# Covering a Mixed Surface: Worked Problems in Binder Design

How can a small protein hold a surface that sets oily patches beside charged side chains? Oily patches want close, water-excluding packing, while charged and polar groups want partners of opposite charge or matching hydrogen bonds. A binder that serves only one of these needs leaves the other unpaid.

The target is Fanconi anemia core complex-associated protein 24-like isoform X1 from the sponge *Corticium candelabrum*, possibly a single domain of it. The binder is a 63-residue minibinder whose two helices, helix 1 and helix 2, both face the target. All structures and outcomes here are computed predictions; none is a measurement.

Target sequence: MSSARPACSQAVGTKLPAGCVFVNERIRQSEVVRKLQNGLNVSIQDSMGSIDFFTSNSTAVILLSESEVVDKQQYQSRLMKLAQKQNKYRGVALVEKTSLTEQYYGALQKFGVIDCNLVILPVSNATEAAQQLTAMVYQDEHPANNPYRRRHKARPLDSSLLETVQLLPGIGIVKAKALLNRFKSLKGICTASIEDMTRVIGQAGAEQVRAFVSQRMGRYATSAT

Starting binder sequence: MSKNKKKIEETFLRQIKEYNKEIEELKKEIKSGKKPSKEGEKELNQLRQDNFKVQEDYLFLLN

This is the structural model for those sequences.
Amino acid sequence: MSSARPACSQAVGTKLPAGCVFVNERIRQSEVVRKLQNGLNVSIQDSMGSIDFFTSNSTAVILLSESEVVDKQQYQSRLMKLAQKQNKYRGVALVEKTSLTEQYYGALQKFGVIDCNLVILPVSNATEAAQQLTAMVYQDEHPANNPYRRRHKARPLDSSLLETVQLLPGIGIVKAKALLNRFKSLKGICTASIEDMTRVIGQAGAEQVRAFVSQRMGRYATSAT
Amino acid sequence: MSKNKKKIEETFLRQIKEYNKEIEELKKEIKSGKKPSKEGEKELNQLRQDNFKVQEDYLFLLN
Repeated sequence: MSSARPACSQAVGTKLPAGCVFVNERIRQSEVVRKLQNGLNVSIQDSMGSIDFFTSNSTAVILLSESEVVDKQQYQSRLMKLAQKQNKYRGVALVEKTSLTEQYYGALQKFGVIDCNLVILPVSNATEAAQQLTAMVYQDEHPANNPYRRRHKARPLDSSLLETVQLLPGIGIVKAKALLNRFKSLKGICTASIEDMTRVIGQAGAEQVRAFVSQRMGRYATSAT
Repeated sequence: MSKNKKKIEETFLRQIKEYNKEIEELKKEIKSGKKPSKEGEKELNQLRQDNFKVQEDYLFLLN
């Protein structure tokens, strides 16, 4: 039984029910939506604007079709519209990556990630799009998702995090592992108190990382004034 | 400072490409029968969740 989901005595108007995905009426007849019904409760909504799906209260998704991917003006327009919603949502674009669109995918991904600050995920067809959306719904339904419950091989996420933390100034592999063991995530490291960080990597290291993070994260700067 | 930002961006884009490659390899294993379909789909869903999470973490850091 899912006891990790907080019981909400107050109905929050923007909170999606467990196992539910909101779908734009514009695409209700699509193959993706038919496949979503195999694993999710699909709720058709007529007030979603340019967003194709909501997988949670905080995640907005568009699906870029082959015809949109091959047309730079069209995919850039859609990605920029999604980016405008990121004051309220994490924006995710599912992008059809096929033999027709493969040559355009790199430029699209660079624009979406670097210029629009979006998550860009490839899907080869409607089945994969439905699988990806379903995985995102279940991720939000179980926010403490058990990524640590088993290890049958080194997972790319753990390796990627370790590599990224080593890009912080003064941080080698030993300190990076220590930081991740203590703070669990990049967000945790970036928001850790100077005292807690000093206990892990020493005062000089903590000050160096804090200075870098404060400068890098202007919007999220440690400006608890 | 922009040198560190460029290094982070380059690392991020390479890691995303590697995640996509690993997803494609797993899809081939499932299709070829090397891995049971039910177990393979579960692993594929987890890998897709990991891909989503790593991109969220990078975007949080870069912004």

The starting design is the first baseline. Each mutant is compared with the current baseline, which changes only when stated.

## 1. Positions 41 and 43

**Problem.** Near the start of helix 2, glutamate 41 to serine and glutamate 43 to isoleucine remove two negative charges. Does the binder need them?

**Solution.** The mutant is predicted to bind about as well as the baseline, which stays. Glu41 has no steady target contact, and neither does Ser41. Glu43 hydrogen-bonds to the target's His152, a bond Ile43 cannot keep. Elsewhere, binder Asn4 gains a hydrogen bond to the backbone of Leu167, while Glu56 loses its packing on Arg90. The likely inference is that the His152 bond contributes little.

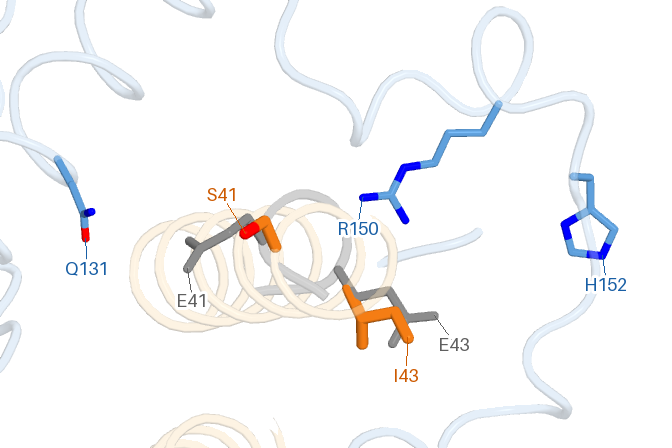
Glutamate 41 to serine and glutamate 43 to isoleucine near target Gln131, Arg150 and His152, with old side chains gray, new ones orange and target residues blue. Dashes in these pictures mark polar contacts in a single prediction; the description keeps to bonds found in a majority of the models.

## 2. Positions 55 and 62

**Problem.** Glutamine 55 to tyrosine puts a large aromatic ring in the second half of helix 2, and leucine 62 to aspartate puts a charge near its end. Can the site take both?

**Solution.** This mutant is a poorer predicted binder, so the baseline stays. In the baseline, Gln55 packs on the target's Val119 and its side chain hydrogen-bonds to the backbone of Ile120; Leu62 offers a backbone hydrogen bond to Arg216. The mutant's placement is too uncertain to read new contacts. Tyrosine may be too bulky for glutamine's place, but the two mutations are not separated.

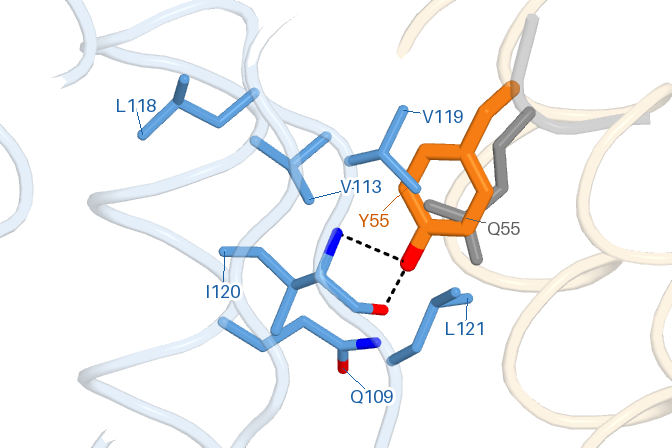
Glutamine 55 to tyrosine, with target Val113, Val119, Ile120 and Leu121 among the residues drawn.

## 3. Positions 22 and 55

**Problem.** Glutamate 22 to methionine, in helix 1, trades a charge for an oily chain. Glutamine 55 to alanine, in helix 2, cuts a polar side chain to a stub. What do these losses cost?

**Solution.** The modelled interface deteriorates, and the baseline is kept. Glu22 forms a salt bridge with the target's Lys153, while Gln55 has the Val119 and Ile120 contacts already described. Again the mutant has no reliable modelled position. Both replacements lack the polar groups that make these bonds, which may explain the loss, though not how it divides between them.

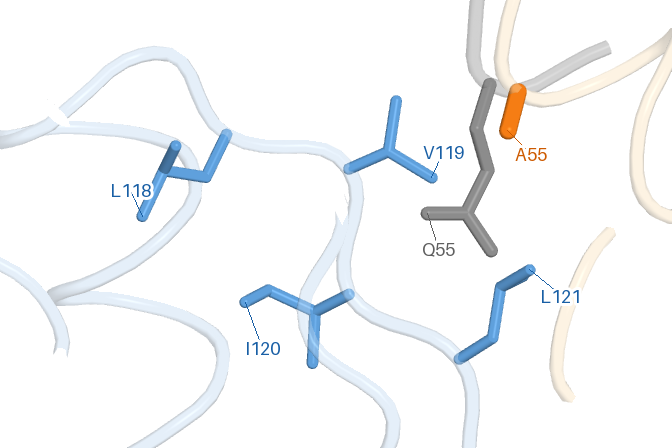
Glutamine 55 to alanine, with target Leu118, Val119, Ile120 and Leu121.

## 4. Position 59

**Problem.** Leucine 59 to threonine, late in helix 2, gives a smaller and more polar side chain. Is the oily leucine essential?

**Solution.** There is no clear change in predicted binding, and the baseline stands. Leu59 packs on the target's Asn117, Leu118 and Val119; Thr59 keeps only Asn117. A shorter side chain reasonably reaches less, but the contacts do not explain why the loss costs so little.

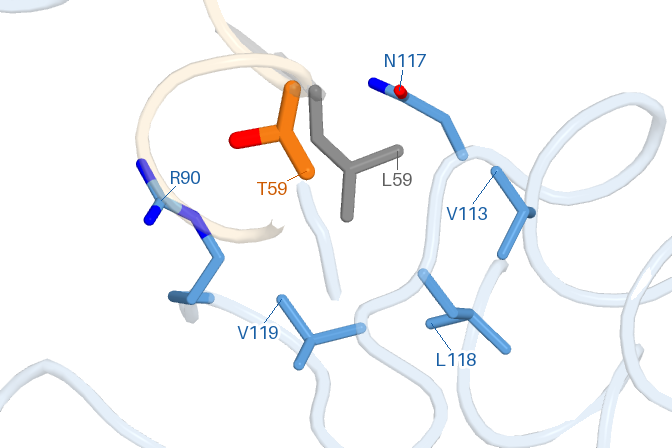
Leucine 59 to threonine, with target Asn117, Leu118 and Val119 among the residues drawn.

## 5. Position 49

**Problem.** Glutamine 49 to methionine, in the middle of helix 2, keeps a long side chain but removes its polar end. Does this surface prefer the oily version?

**Solution.** The mutant is a much better predicted binder and becomes the new baseline. Gln49 makes only light contact with the target's Asn145, whereas Met49 packs on Ala135, Met136 and Gln139. Binder Ile16 also gains packing on Val113. Two changes look less helpful: Lys5 comes near the like-charged Arg219, and Leu62 loses its backbone hydrogen bond to Arg216. As the only mutation, Met49 earns the credit, probably because its flexible, nonpolar chain suits Ala135 and Met136.

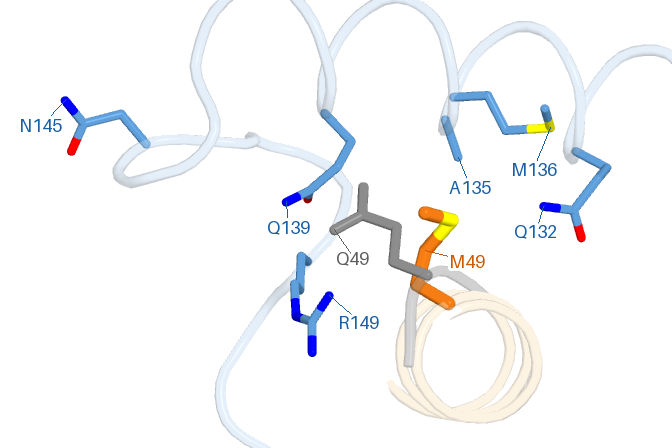
Glutamine 49 to methionine, with target Ala135, Met136, Gln139 and Asn145 among the residues drawn.

## 6. Position 52

**Problem.** Phenylalanine 52 to valine, one turn further along helix 2, stays oily but loses the ring. Is oiliness enough?

**Solution.** The mutant is a much poorer predicted binder; the Met49 baseline remains. Phe52 packs on the target's Val92, Val119 and Leu121, and Val52 loses Val92. Binder Phe60 gains packing on Leu186, but Lys7 loses Leu167. Valine is probably too small to fill the space that the aromatic ring covers.

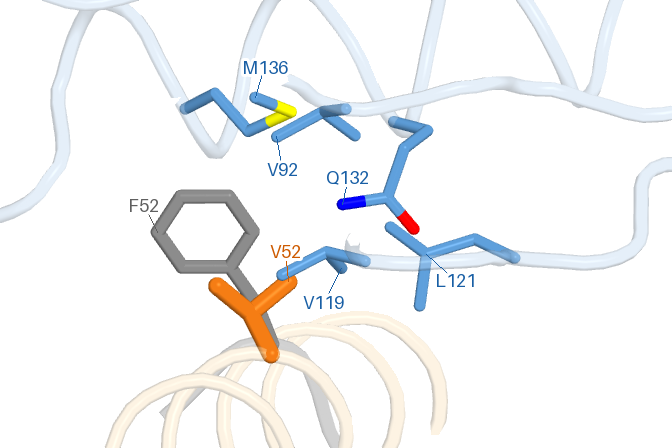
Phenylalanine 52 to valine, with target Val92, Val119 and Leu121 among the residues drawn.

## 7. Positions 55 and 60

**Problem.** In helix 2, glutamine 55 to lysine adds a positive charge, and phenylalanine 60 to leucine swaps a ring for a smaller oily chain. Does the binder keep its footing?

**Solution.** The modelled interface deteriorates badly, and the baseline stays. The whole binder shifts. Gln55 gives up Val119 and the backbone of Ile120, leaving Lys55 with a light touch on Ile114. Position 60 still packs, moving from Lys187 and Met217 to Leu186, Lys187 and Cys190. Arg48 loses packing on Glu128, and Met49 on Ala135. A charged lysine may sit poorly beside Val119, but the shift and the pairing prevent a firm assignment.

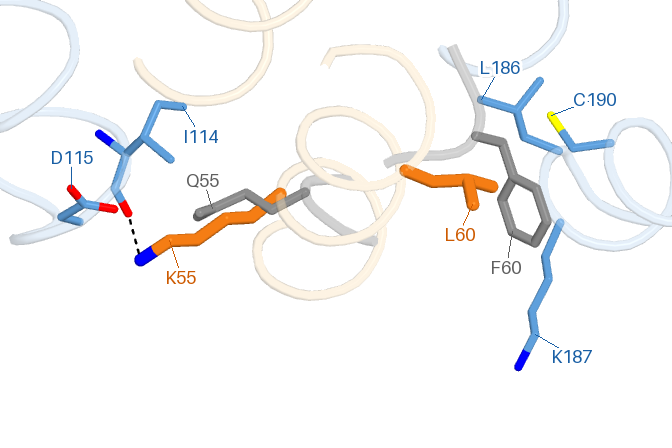
Phenylalanine 60 to leucine and glutamine 55 to lysine, with the old binder laid onto the new pose and target Ile114, Leu186, Lys187 and Cys190 among the residues drawn.

## 8. Position 50

**Problem.** Aspartate 50 to tyrosine, in helix 2, exchanges a small acid for a large ring. Does the added surface help?

**Solution.** Predicted binding is essentially unchanged, so the baseline is kept. Asp50 packs on the target's Leu157, while Tyr50 packs on Pro147. Nearby, Lys53 gains Pro147, and Val54 and Asp57 gain Tyr148. Over on helix 1, Ile16 loses Gln109 and Val113. The gains on one helix perhaps offset the losses on the other.

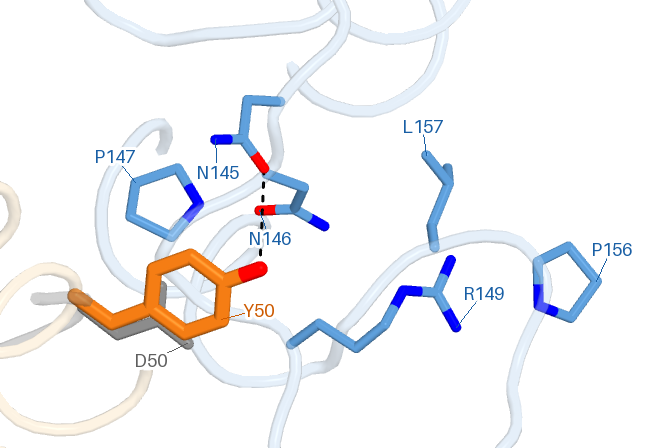
Aspartate 50 to tyrosine, with target Pro147, Arg149 and Leu157 among the residues drawn.

## 9. Positions 4 and 11

**Problem.** In helix 1, asparagine 4 to phenylalanine and threonine 11 to isoleucine both replace polar side chains with oily ones. Is this end of the site ready for them?

**Solution.** The modelled interface improves, and this mutant, which retains Met49, is the new baseline. Asn4 only grazes the target's Leu167; Phe4 packs on Leu167, Phe212 and Met217. Position 11 moves from Glu163 and Leu167 to Ser160 and Glu163. Binder Asp57 also gains packing on Ser185 and a hydrogen bond to the backbone of Leu186. A nonpolar ring plausibly suits Leu167 and Phe212, but the two mutations arrive together and share the credit.

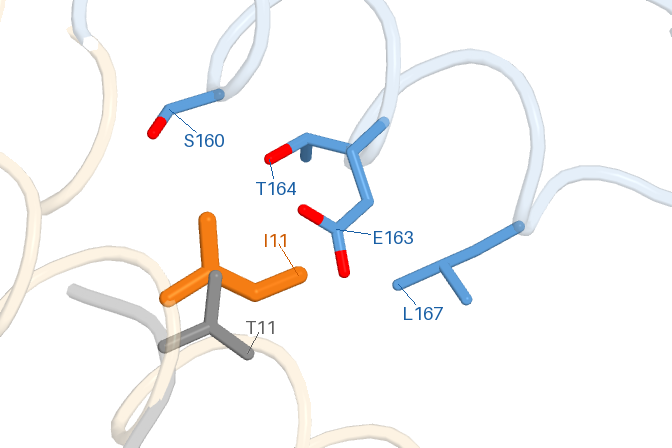
Threonine 11 to isoleucine, with target Ser160, Glu163, Thr164 and Leu167.

## 10. Positions 27 and 58

**Problem.** Lysine 27 to asparagine, in helix 1, removes a positive charge. Tyrosine 58 to valine, in helix 2, removes a ring and its hydroxyl. Can the binder spare them?

**Solution.** This is a much poorer predicted binder, and the baseline stays. Lys27 hydrogen-bonds to the target's Ser124 and forms a salt bridge with Glu128. Tyr58 packs on Leu161, Thr164 and Leu186, and hydrogen-bonds to Thr164 and the backbone of Ser160. The model cannot place the mutant dependably. Neither replacement can reproduce the lost charge or hydroxyl, a likely cause, but the damage cannot be divided between them.

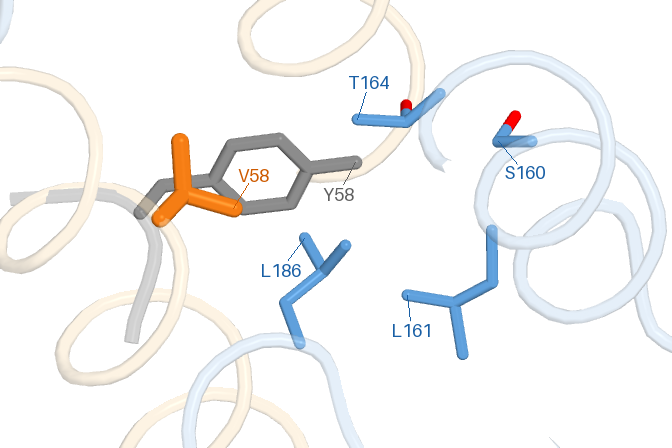
Tyrosine 58 to valine, with target Ser160, Leu161, Thr164 and Leu186.

## 11. Positions 45 and 52

**Problem.** In helix 2, asparagine 45 to methionine adds a long oily chain, and phenylalanine 52 to tyrosine adds a hydroxyl to a ring. What does the pair do?

**Solution.** The mutant is a better predicted binder and becomes the baseline, now carrying Phe4, Ile11, Met45, Met49 and Tyr52. Asn45 lightly touches the target's Gln131 and Ala135, whereas Met45 packs on both and on Tyr148. Tyr52 keeps phenylalanine's packing on Val119, Leu121 and Met136. Binder Arg48 exchanges a hydrogen bond to Gln131 for one to the backbone of Pro122. Met45's larger nonpolar surface may help, but no mutant tests it apart from Tyr52.

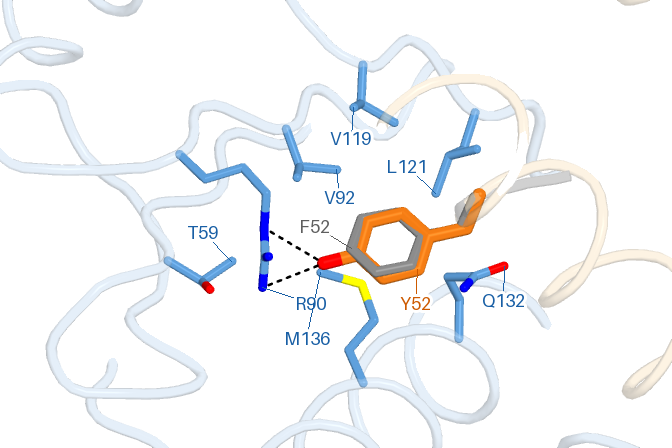
Phenylalanine 52 to tyrosine, with target Val92, Val119, Leu121 and Met136 among the residues drawn.

## 12. Positions 19 and 49

**Problem.** Tyrosine 19 to glutamate, in helix 1, replaces a ring with a charge. Methionine 49 to serine, in helix 2, replaces a long oily chain with a short polar one. Can polar contacts compensate?

**Solution.** The modelled interface deteriorates sharply, and the baseline stays. Tyr19 packs on the target's Leu157, but Glu19 finds no steady contact. Met49 packs on Ala135, Met136, Gln139, Tyr148 and Arg149; Ser49 instead hydrogen-bonds to Gln139 and Asn146. Tyr52 also loses Val119. Small, polar serine probably cannot replace methionine's packing, though each mutation's share remains open.

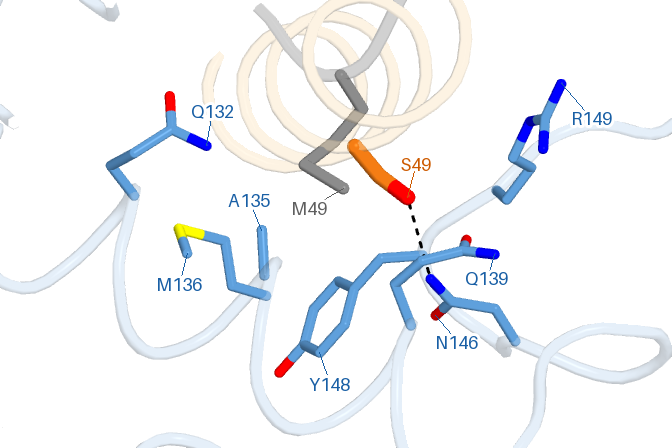
Methionine 49 to serine, with target Ala135, Met136, Gln139, Asn146 and Tyr148 among the residues drawn.

## 13. Position 16

**Problem.** Isoleucine 16 to threonine, in the middle of helix 1, keeps a branched side chain but adds a hydroxyl. Is that a fair trade?

**Solution.** The mutant is a much poorer predicted binder, and the baseline remains. Ile16 packs on the target's Gln109 and Val113. Thr16 hydrogen-bonds to Gln109 but loses Val113. The new bond apparently does not repay the lost nonpolar packing.

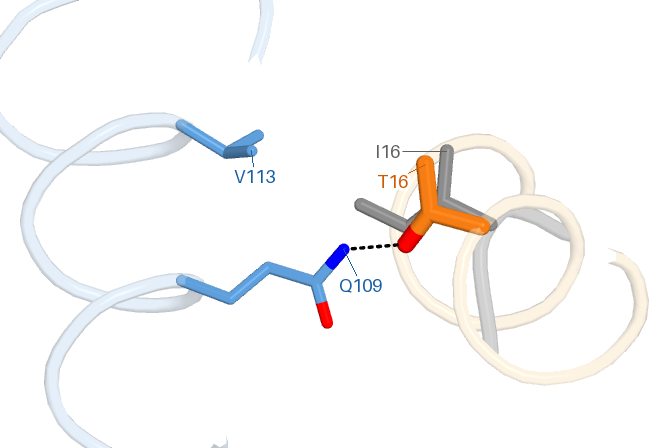
Isoleucine 16 to threonine, with target Gln109 and Val113.

## 14. Positions 9 and 46

**Problem.** Glutamate 9 to leucine, in helix 1, removes a negative charge, while glutamine 46 to glutamate, in helix 2, adds one. Does moving the charge help?

**Solution.** Predicted binding is poorer, and the baseline is kept. Position 9 packs on the target's Ile114 before and after. Gln46 packs on Arg149 and Arg150, but Glu46 keeps only Arg149. Binder Asp50 gains a salt bridge with Arg155, while Leu13 loses Lys110. An acid near arginines might be expected to help, so the contacts do not clearly explain the result.

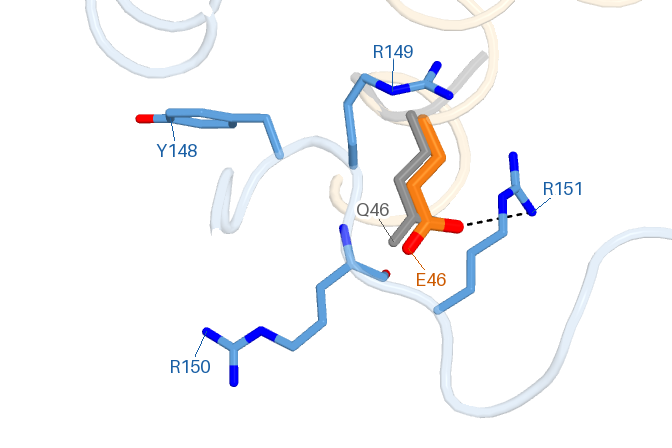
Glutamine 46 to glutamate, with target Tyr148, Arg149, Arg150 and Arg151.

## 15. Positions 11 and 13

**Problem.** In helix 1, isoleucine 11 to asparagine brings back polarity, and leucine 13 to isoleucine only reshapes an oily chain. How much do these details matter?

**Solution.** The mutant is a poorer predicted binder; the baseline stays. Ile11 packs on the target's Ser160 and Glu163, whereas Asn11 only brushes Ser160 and Thr164. Position 13 exchanges Lys110 for Val113 and keeps Ile114. Ile8 loses Thr164, and Asp57 loses Ser185 and its bond to the backbone of Leu186. Polar asparagine may pack less well, but the mutations are not separated.

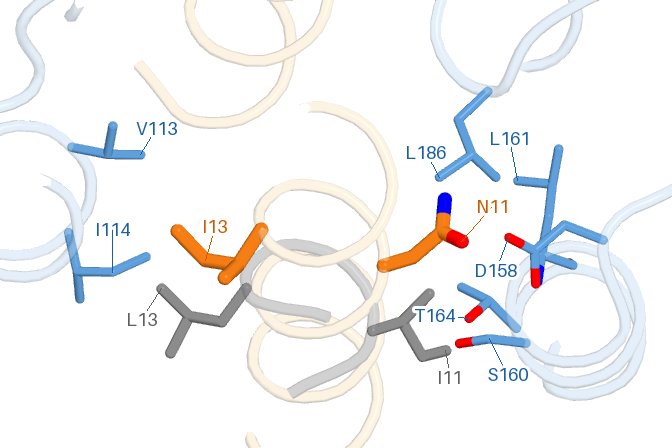
Isoleucine 11 to asparagine and leucine 13 to isoleucine, with target Val113, Ile114, Ser160 and Thr164 among the residues drawn.

## 16. Positions 13 and 46

**Problem.** Leucine 13 to tryptophan gives helix 1 a much larger ring system, and glutamine 46 to glutamate again adds a charge to helix 2. Does more surface mean tighter binding?

**Solution.** The modelled interface deteriorates, leaving the baseline in place. Leu13 packs on the target's Lys110 and Ile114; Trp13 adds Gln109 and Val113. Glu46 keeps Arg150 but loses Arg149. Around them, Ile8 loses Thr164, Ile11 loses Glu163, and Arg14 loses its salt bridge with Glu163, although Lys7 gains one there. Tryptophan's bulk may disturb its neighbors, but Glu46 could also contribute.

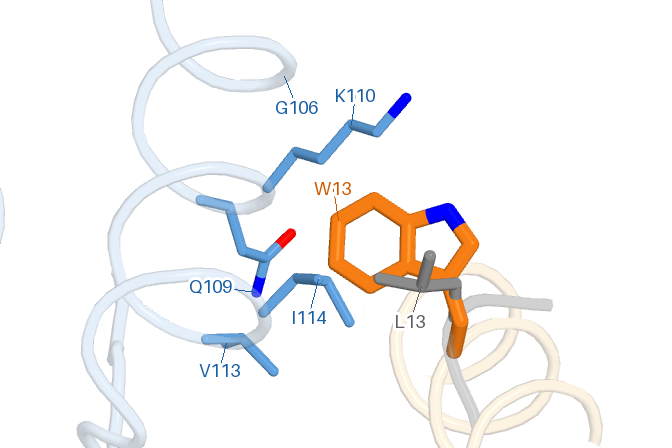
Leucine 13 to tryptophan, with target Gln109, Lys110, Val113 and Ile114 among the residues drawn.

## 17. Positions 48 and 55

**Problem.** In helix 2, arginine 48 to methionine and glutamine 55 to methionine replace polar side chains with oily ones. Does methionine work anywhere on this helix?

**Solution.** This mutant is a poorer predicted binder, and the baseline stays. Arg48 forms a salt bridge with the target's Glu128 and hydrogen-bonds to the backbone of Pro122; Met48 packs on Pro122 and Gln132. Gln55 exchanges its bond to the backbone of Ile120 for methionine's packing on Val119 and Ile120. Met45 also loses Ala135, and Met49 loses Met136. Methionine cannot form the lost polar bonds, a plausible cost, though the pair hides each share.

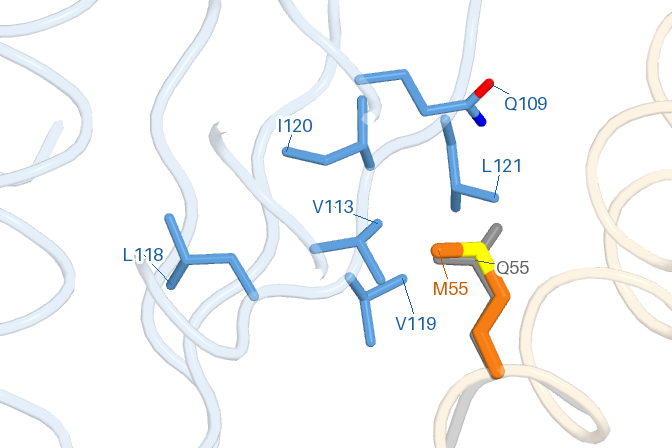
Glutamine 55 to methionine, with target Leu118, Val119, Ile120 and Leu121 among the residues drawn.

## 18. Position 50

**Problem.** Aspartate 50 to asparagine, in helix 2, keeps the size but removes the charge. Does the charge matter?

**Solution.** Predicted binding stays about level, so the baseline is unchanged. Asp50 forms a salt bridge with the target's Arg149, while Asn50 packs on Pro147. Tyr52 gains Val92, Lys53 gains Pro147 and Val54 gains Tyr148; Met45 loses Tyr148 and Tyr58 loses Leu161. The salt bridge probably adds little net benefit, or the other changes offset its loss.

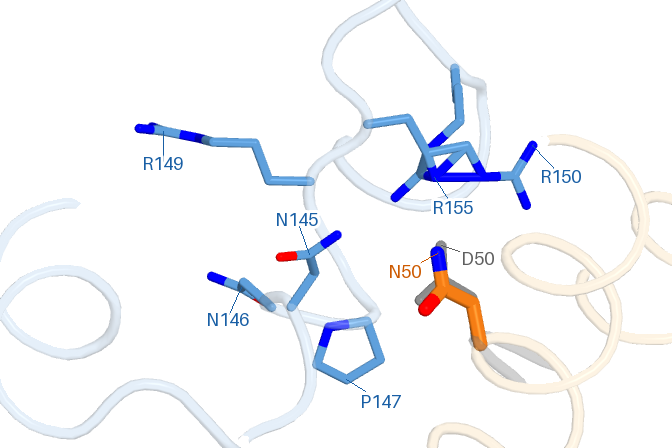
Aspartate 50 to asparagine, with target Pro147, Arg149, Arg150 and Arg155 among the residues drawn.

## The final design

The best predicted binder is the baseline set by mutant 11. It differs from the start by asparagine 4 to phenylalanine, threonine 11 to isoleucine, asparagine 45 to methionine, glutamine 49 to methionine and phenylalanine 52 to tyrosine. It is predicted to bind much better than the starting design, and its interface is modelled with confidence.

Final binder sequence: MSKFKKKIEEIFLRQIKEYNKEIEELKKEIKSGKKPSKEGEKELMQLRMDNYKVQEDYLFLLN

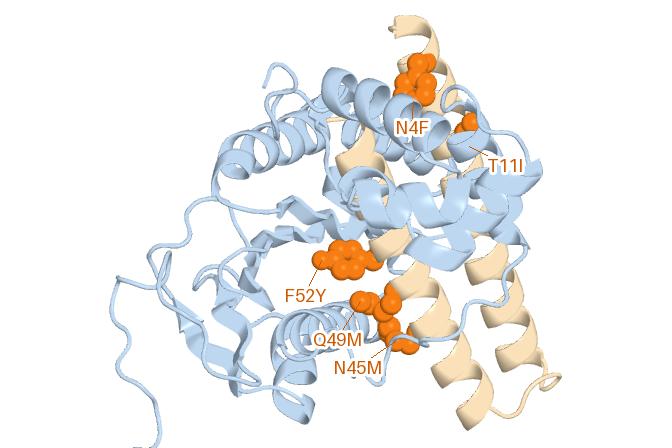
The whole final complex, with the target pale blue, the binder pale orange and the side chains that differ from the start shown as orange spheres.

## What this target wants from a binder

The clearest lessons come from mutations tested alone. The predictions favor a long, nonpolar side chain at position 49, where methionine meets Ala135 and Met136. They favor an aromatic ring at 52, against Val119 and Leu121: valine is too little, while tyrosine is accepted alongside Met45. At 16 they favor isoleucine over threonine, near Val113.

Other lessons keep some doubt because mutations came in pairs. Phenylalanine at 4 and isoleucine at 11 are favored together, as are methionine at 45 and tyrosine at 52. Glutamine looks best at 55, since tyrosine, alanine, lysine and methionine all appear in poorer mutants, though never alone. Leucine at 13 and glutamine at 46 also look preferable to the replacements tried. Lys27 and Arg48, both facing Glu128, seem worth keeping, as does Tyr58 near Thr164.

Positions 50 and 59 tolerate change, as do 41 and 43 together, so they offer room for other design needs. What the predictions advise against is shrinking or polarizing the oily core, giving up polar bonds for grease alone, and assuming that a bigger side chain or one more charge must help.